# Fitting a helical minibinder to an HPr domain

How can a small protein grip a surface where exposed hydrocarbon side chains sit among polar and charged groups? It has to cover the greasy parts without crowding them, while leaving each polar group either a partner or access to water. That is the problem posed by a mostly helical site on an HPr domain-containing protein from unclassified Candidatus Omnitrophota.

The target sequence, which may be one domain of the protein: MDKVEQEIVVNNIHGLHARPAALFVQIANKFDSAVQLEKDGDIVDGKSIIAVLSLGVTKGTRIKLMLEGDDANEAFMELRKFLEENNA

The starting binder, 89 residues long: SNNASPATRKRIVKVFLAILRNRKIYERYAKRVSKGDQIMLIQLLDQVEAAGMDLEGEDPEDFDEENEAEFEKEFEEAMATVRRMRAAQ

The two are predicted to dock like this:
Amino acid sequence: MDKVEQEIVVNNIHGLHARPAALFVQIANKFDSAVQLEKDGDIVDGKSIIAVLSLGVTKGTRIKLMLEGDDANEAFMELRKFLEENNA
Amino acid sequence: SNNASPATRKRIVKVFLAILRNRKIYERYAKRVSKGDQIMLIQLLDQVEAAGMDLEGEDPEDFDEENEAEFEKEFEEAMATVRRMRAAQ
Repeated sequence: MDKVEQEIVVNNIHGLHARPAALFVQIANKFDSAVQLEKDGDIVDGKSIIAVLSLGVTKGTRIKLMLEGDDANEAFMELRKFLEENNA
Repeated sequence: SNNASPATRKRIVKVFLAILRNRKIYERYAKRVSKGDQIMLIQLLDQVEAAGMDLEGEDPEDFDEENEAEFEKEFEEAMATVRRMRAAQ
């Protein structure tokens, strides 16, 4: 069982609003690992769209991506890529 | 057609944003929004944002008994409308 925990600065120009939040959760749900996001001490389930939306993540926000499971490294690579893409 | 007007869509989205932006409101109301209602609310939020509508408004930072009664009424009205929109599809 693997654990990955790293702070990421979100570069998506829309942050994790409506559509980006839904896409993040869709990616996260492809993996068996537990996925959590932390912002300013608030930790939410990264597989829950309404929870992810509740963080209020905008472009430039620093969040902590926390994963635990057998596929955690694979999940991290895809989720990090999603969060860092759209560096217009 | 049972499509809600742009003004009605904006009101519904403001209720949803209040839930997302206020911890006390989120804790009380998030579980009262079904998965199906969440999907519709996300679609409405996307439409309102794409239309460039000004969602500037007062976020309730203080959630007290008076604000709660008004919000409960707005929440119930918004959810009733969302459910009618879903049923019309």

Every structure and binding outcome here is computed, not measured. Each design is compared with the reference, the best design so far, which at first is the starting binder. Changes are always to the binder, and target residues are identified as such.

## Helices 1 and 2 beside target Ile50

Binder Tyr26, in helix 2, rests against target Ile50, Ala51 and Ser54. True or false: serine in place of Tyr26 alters predicted binding very little? False; it deteriorates, and the reference stays. No reliable bound arrangement emerges, but serine is probably too short to cover the surface that the ring covers.

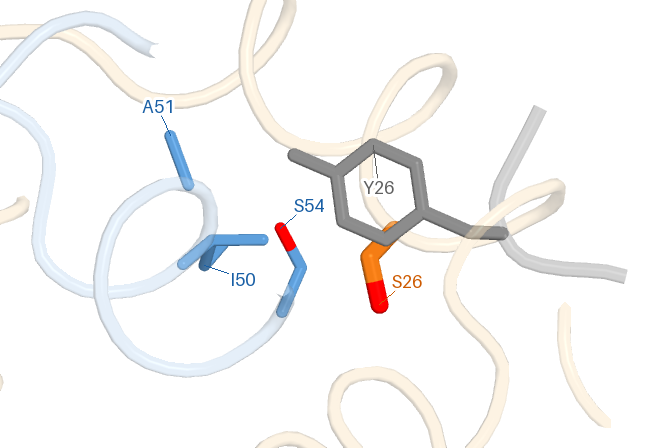
Serine in place of Tyr26, with the old side chain gray, the new one orange, and target Ile50, Ala51 and Ser54 blue. Each close-up shows one of several predicted models, with close polar atoms joined by dashes; the text goes by what most predictions agree on, which may be fewer bonds.

Leu20, in helix 1, lies against target Leu53 and Ser54. Is predicted binding enhanced by serine in place of Leu20? No, it is essentially unaltered, and leucine stays. Serine touches the same residues, but the binder shifts. Its Gln38 gains a hydrogen bond to target Ser48 and joins Leu41 against target Ile49, while Phe16 leaves target Leu53 and Ile42 leaves target Ala18 and Leu53. The gains and losses may roughly cancel.

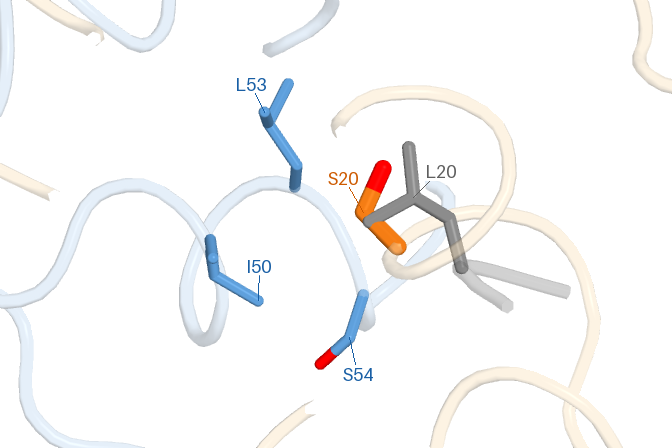
Serine in place of Leu20, beside target Ile50, Leu53 and Ser54.

## Helix 3 and the neighboring loop

Ile42, in helix 3, contacts target Ala18, Ile49 and Leu53. Where does a design with valine in place of Ile42 stand in predicted binding? Far ahead, and it becomes the reference. Valine, one carbon smaller, keeps only the contact with target Ala18. Binder Leu20 now reaches target Ile50 and binder Glu49 hydrogen-bonds to target His17, although Asp46 loses its salt bridge to target Arg19. The smaller side chain plausibly lets the helices settle into a better fit.

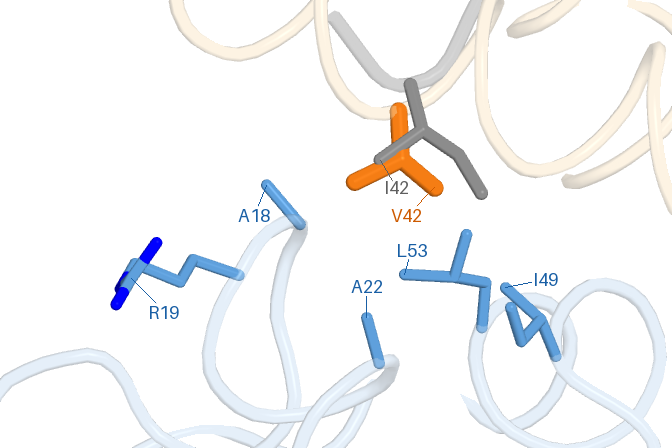
Valine in place of Ile42, with target Ala18, Arg19, Ile49 and Leu53.

Leu20 now touches target Ile50 and Leu53, Tyr26 covers target Ile50, Ala51 and Ser54, and the loop residue Val33 also meets target Ile50. Do isoleucine in place of Leu20, asparagine in place of Tyr26 and phenylalanine in place of Val33 impair binding? Yes, severely in the prediction, so none is kept. The binder cannot be placed with confidence. Disturbed packing around target Ile50 is a likely cause, though no single change can be blamed.

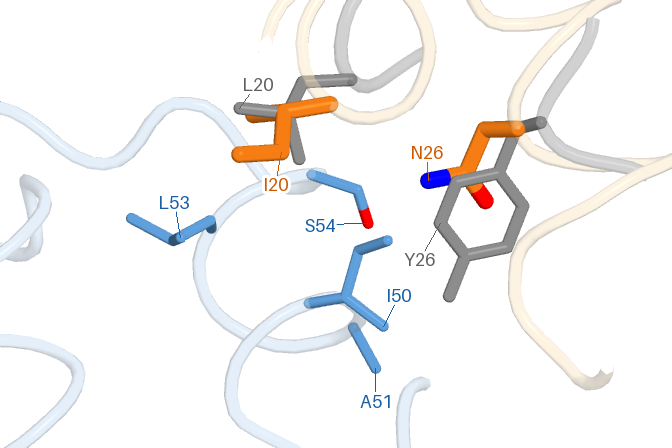
Isoleucine in place of Leu20 and asparagine in place of Tyr26, near target Ile50, Ala51, Leu53 and Ser54.

Lys35, in helix 3, makes no lasting contact with the target. If the reference acquires leucine in place of Lys35, which way is binding expected to move? Sharply downward, so lysine stays. Leucine meets target Ile49, binder Gln38 touches that residue and hydrogen-bonds to its backbone, and Asp46 regains the salt bridge to target Arg19. These added contacts do not explain the decline.

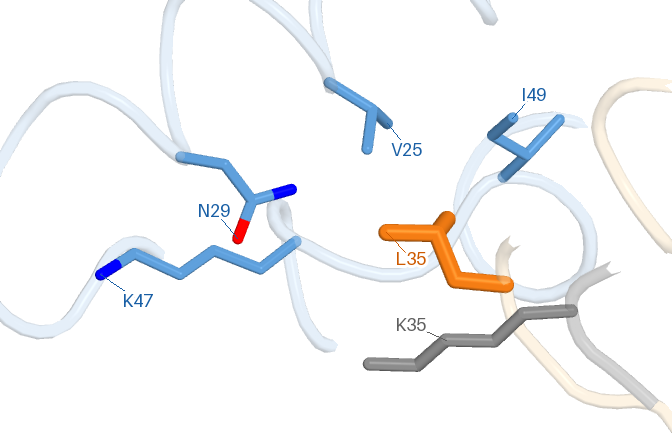
Leucine in place of Lys35, with target Val25, Asn29, Lys47 and Ile49.

## The surface around target Leu53 and Ser54

In helix 1, Ile19 grazes target Ile50, and Leu20 sits on target Ile50 and Leu53; in helix 3, Glu49 hydrogen-bonds to target His17. Do arginine in place of Ile19, isoleucine in place of Leu20 and histidine in place of Glu49 help, hurt or make no difference? They hurt predicted binding and are dropped.

The arginine finds no steady partner, isoleucine adds target Ser54, and histidine touches target His17 and Ala18 without the hydrogen bond. Binder Arg21 bonds to the backbone of target Leu53, but Gln38 loses its bond to the backbone of target Ile50. The lost hydrogen bonds may outweigh the gains.

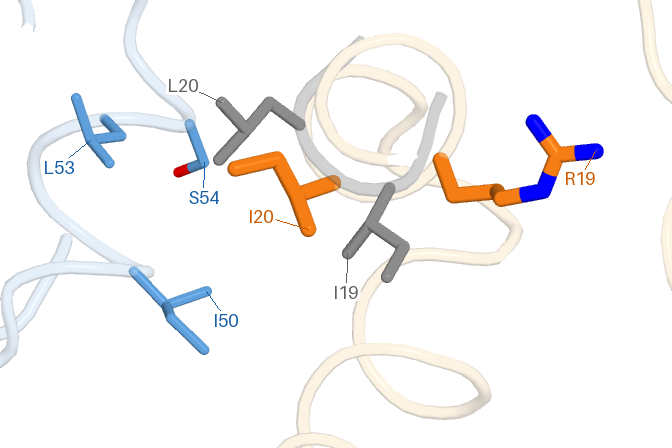
Isoleucine in place of Leu20 and arginine in place of Ile19, beside target Ile50, Leu53 and Ser54.

The ring of Tyr26 spans target Ile50, Ala51 and Ser54. True or false: arginine in place of Tyr26 makes little difference to modelled binding? False; it deteriorates, and the reference is unchanged. Arginine reaches target Ile50 and Ser54 but misses target Ala51. Its flexible chain may be an imperfect substitute for a rigid, flat ring.

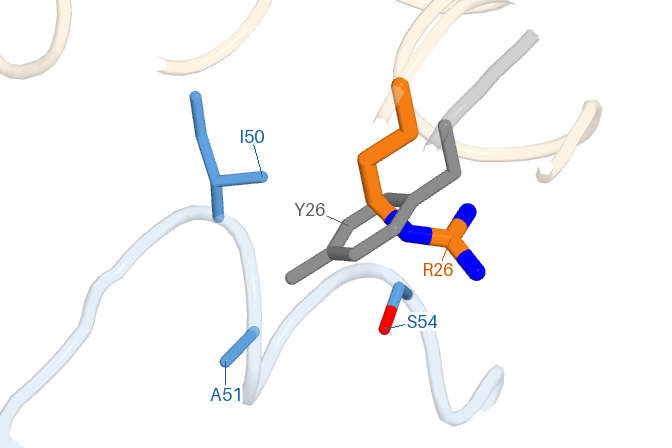
Arginine in place of Tyr26, with target Ile50, Ala51 and Ser54.

Leu20 meets target Ile50 and Leu53, while helix 3 sets Leu45 on target Ala18 and bonds Glu49 to target His17. Is computed binding enhanced by tyrosine in place of Leu20, methionine in place of Leu45 and histidine in place of Glu49? No, it is greatly diminished, and the design is set aside. With no dependable model of the complex, crowding by tyrosine and loss of the glutamate's hydrogen bond remain only possibilities.

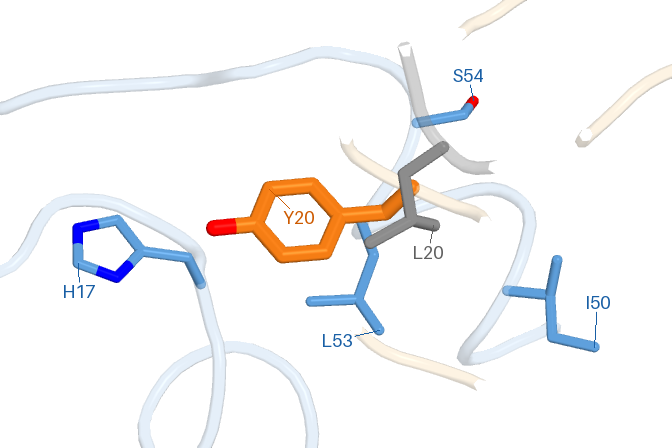
Tyrosine in place of Leu20, with target His17, Ile50, Leu53 and Ser54.

## Packing against target Ala18 and Ile50

Val42 rests on target Ala18. Where does phenylalanine in place of Val42 leave predicted binding? Far behind the reference, which keeps valine. No trustworthy placement is found. Since valine outperforms both isoleucine and phenylalanine, space at this position appears to be limited.

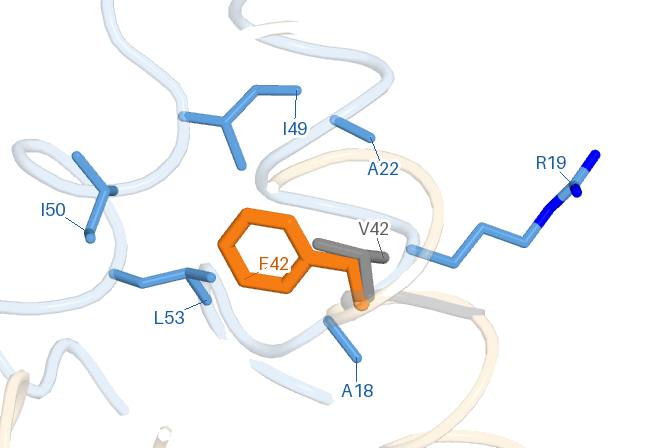
Phenylalanine in place of Val42, overlaid on the reference pose near target Ala18, Ala22, Ile49 and Leu53.

In helix 2, Tyr26 covers target Ile50, Ala51 and Ser54, and Ala30 brushes target Ile50; Ala87, in helix 4, has no regular target contact. Do alanine in place of Tyr26, glycine in place of Ala30 and lysine in place of Ala87 impair binding? Yes, the predicted loss is large, and all are discarded. The bound arrangement is uncertain. Removing the ring probably costs packing, and glycine may loosen the helix, but their effects cannot be separated.

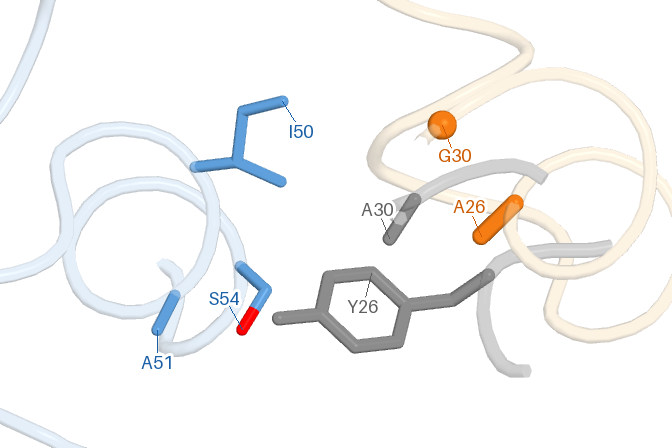
Alanine in place of Tyr26 and glycine in place of Ala30, beside target Ile50, Ala51 and Ser54.

Phe16, in helix 1, presses on target Ile50 and Leu53. With tryptophan in place of Phe16, which way would modelled binding move? Steeply downward, so phenylalanine remains. The prediction settles on no convincing complex. Tryptophan's larger double ring may not fit where phenylalanine meets these branched side chains.

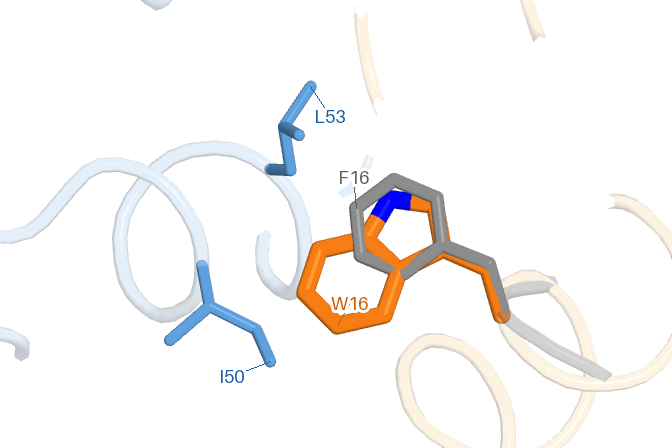
Tryptophan in place of Phe16, overlaid on the reference pose with target Ile50 and Leu53.

Phe16 and Leu20 share target Ile50 and Leu53, while Gln38, in helix 3, touches target Ile50 and hydrogen-bonds to its backbone. How do valine in place of Phe16, asparagine in place of Leu20 and leucine in place of Gln38 rate: helpful, harmful or neutral? Very harmful to predicted binding, and none carries forward. New contacts cannot be assigned reliably. Helix 1 loses nonpolar surface and leucine's side chain cannot hydrogen-bond, either of which could contribute.

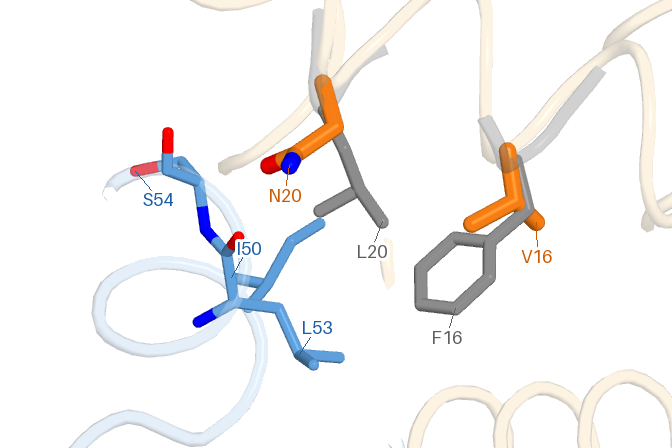
Asparagine in place of Leu20 and valine in place of Phe16, overlaid on the reference pose with target Ile50, Leu53 and Ser54.

Target Ile50 lies under binder Tyr26, is lightly touched by Ala30, and forms a backbone hydrogen bond with Gln38. True or false: lysine in place of Tyr26, valine in place of Ala30 and asparagine in place of Gln38 hardly affect predicted binding? False; it deteriorates greatly, and the reference holds. No clear binding mode appears. Asparagine may be too short to reach the target backbone, though the missing ring or valine's added bulk could matter as much.

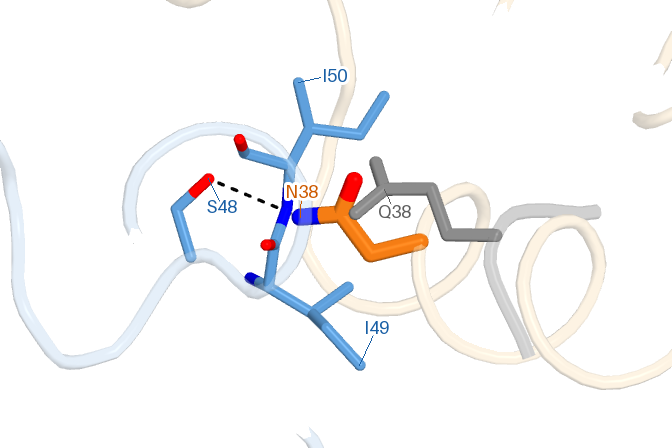
Asparagine in place of Gln38, with target Ser48, Ile49 and Ile50.

## Helix 3 along target His17, Arg19 and Ala22

Leu20 contacts target Ile50 and Leu53, Asp46 in helix 3 has no steady partner, and Glu49 bonds to target His17. Is predicted binding enhanced by threonine in place of Leu20 and tyrosine in place of both Asp46 and Glu49? No, it is much diminished, and the changes are dropped.

Threonine keeps leucine's contacts, Tyr46 meets target Arg19 and Leu23, and Tyr49 lies on target Ala18 instead of His17. The binder shifts: Val42 moves from target Ala18 to target Ala22 and Gln26, and Gln38 trades its hydrogen bond to target Ile50 for one to target Ser48. The bulky rings may push helix 3 out of its preferred seat.

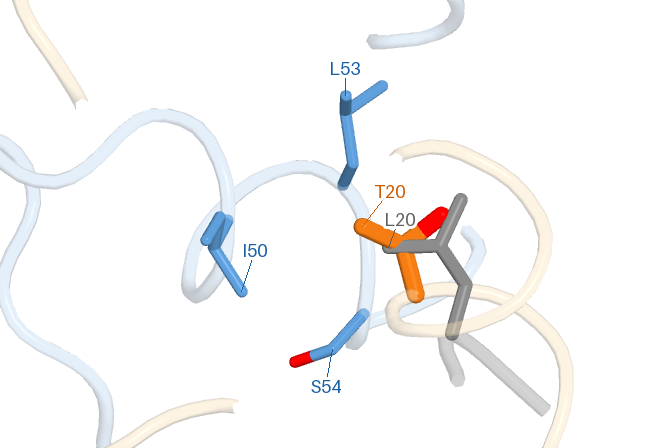
Threonine in place of Leu20, beside target Ile50, Leu53 and Ser54.

Leu20 sits on target Ile50 and Leu53, Tyr26 spans target Ile50, Ala51 and Ser54, and Asp46 lacks a stable contact. Where do valine in place of Leu20, arginine in place of Tyr26 and glutamate in place of Asp46 put predicted binding? Ahead, and this design becomes the reference.

Val20 touches target Leu53, Arg26 covers target Ile50 and Ser54, and Glu46 reaches target Arg19. Binder Ile19 also settles on target Ile50, and Gln38 on target Ile49. Glutamate's extra length and negative charge plausibly suit the target arginine, although no salt bridge is modelled. Because Arg26 alone is unfavorable, the gain presumably comes from the other changes or from the combination.

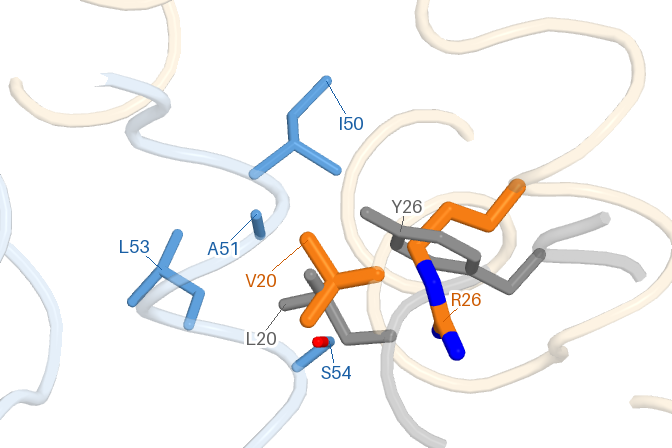
Arginine in place of Tyr26 and valine in place of Leu20, with target Ile50, Ala51, Leu53 and Ser54.

Arg26 now lies on target Ile50 and Ser54, Leu45 on target Ala18, and Glu46 on target Arg19. Do alanine in place of Arg26, phenylalanine in place of Leu45 and arginine in place of Glu46 impair computed binding? Yes, severely, so the reference stands.

Alanine only skims arginine's former partners, Phe45 spreads over target Ala18, Ile49 and Leu53, and Arg46 meets target Ala22 and Leu23 and hydrogen-bonds to target Gln26. As the binder moves, Phe16 loses target Leu53, while Ile19's packing and Gln38's hydrogen bond at target Ile50 disappear. Added bulk, or a positive charge near target Arg19, may drive the displacement.

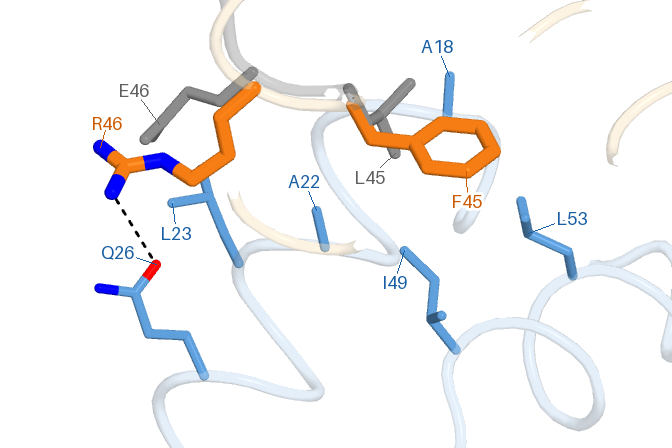
Phenylalanine in place of Leu45 and arginine in place of Glu46, with the old binder overlaid on the new pose near target Ala18, Ala22, Leu23 and Gln26.

Leu45 covers target Ala18. If the reference takes lysine in place of Leu45, which way is binding expected to go? Far downward, so leucine stays. Lysine scarcely reaches target Ala18, and binder Glu49 loses both its packing and its hydrogen bond with target His17. A charged, flexible chain is probably a poor cover for alanine's methyl group, and leucine may also steady the next turn of the helix.

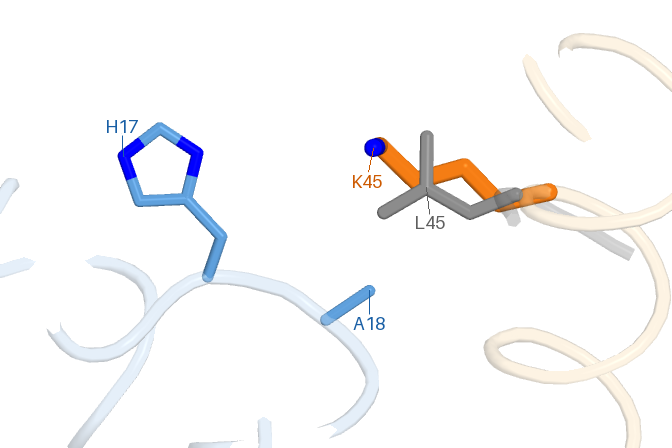
Lysine in place of Leu45, beside target His17 and Ala18.

Ile39, in helix 3, makes only glancing contact with target Ile49. Does phenylalanine in place of Ile39 help, hurt or prove neutral? It is predicted to be neutral, and isoleucine stays. The ring lies against target Ala22, Gln26 and Ile49, which suggests there is room here but little reward for filling it.

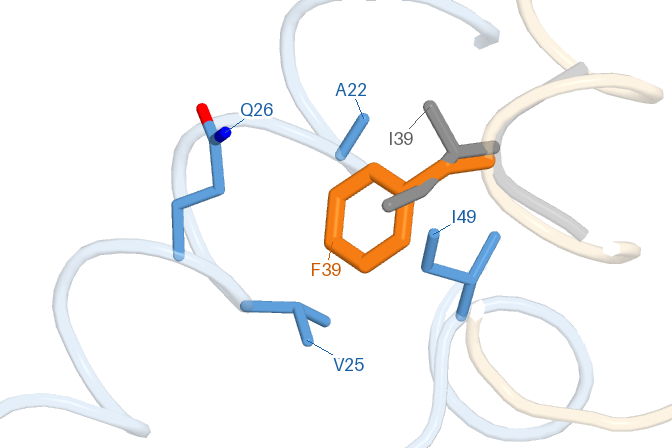
Phenylalanine in place of Ile39, with target Ala22, Val25, Gln26 and Ile49.

## The whole interface

The best design overall has valine in place of Leu20, arginine in place of Tyr26, valine in place of Ile42 and glutamate in place of Asp46. Its predicted binding is far better than the starting binder's, and its interface is modelled with confidence.

Its sequence: SNNASPATRKRIVKVFLAIVRNRKIRERYAKRVSKGDQIMLVQLLEQVEAAGMDLEGEDPEDFDEENEAEFEKEFEEAMATVRRMRAAQ

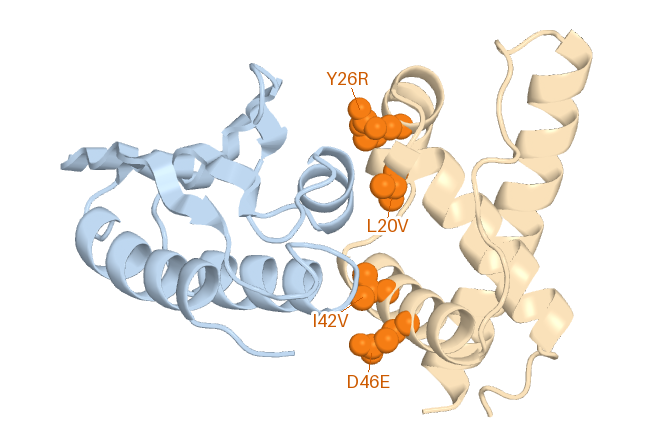
The final complex, with the target pale blue, the binder pale orange, and side chains that differ from the start as orange spheres.

The predictions favor a close hydrocarbon cover over target Ile50 and Leu53, supplied by binder Phe16, Ile19, Val20, Ala30 and Val33. Position 26 adds to it and prefers a substantial side chain: tyrosine leads in single changes, while arginine serves alongside Val20 and Glu46. Gln38 provides a hydrogen bond to the backbone of target Ile50, though its contribution is never isolated.

Along helix 3, the predictions favor a small valine at position 42 and a nonpolar leucine at position 45, both facing target Ala18. Beside them, the best design offers Glu46 to target Arg19 and Glu49 to target His17, choices supported only by combined changes.

They disfavor phenylalanine at position 42, tryptophan at 16, serine at 26, lysine at 45 and, for unclear reasons, leucine at 35. Extra contacts alone are a poor guide: on this target, predicted binding seems to depend on side chains sized so that the nonpolar packing and the hydrogen bonds can form together.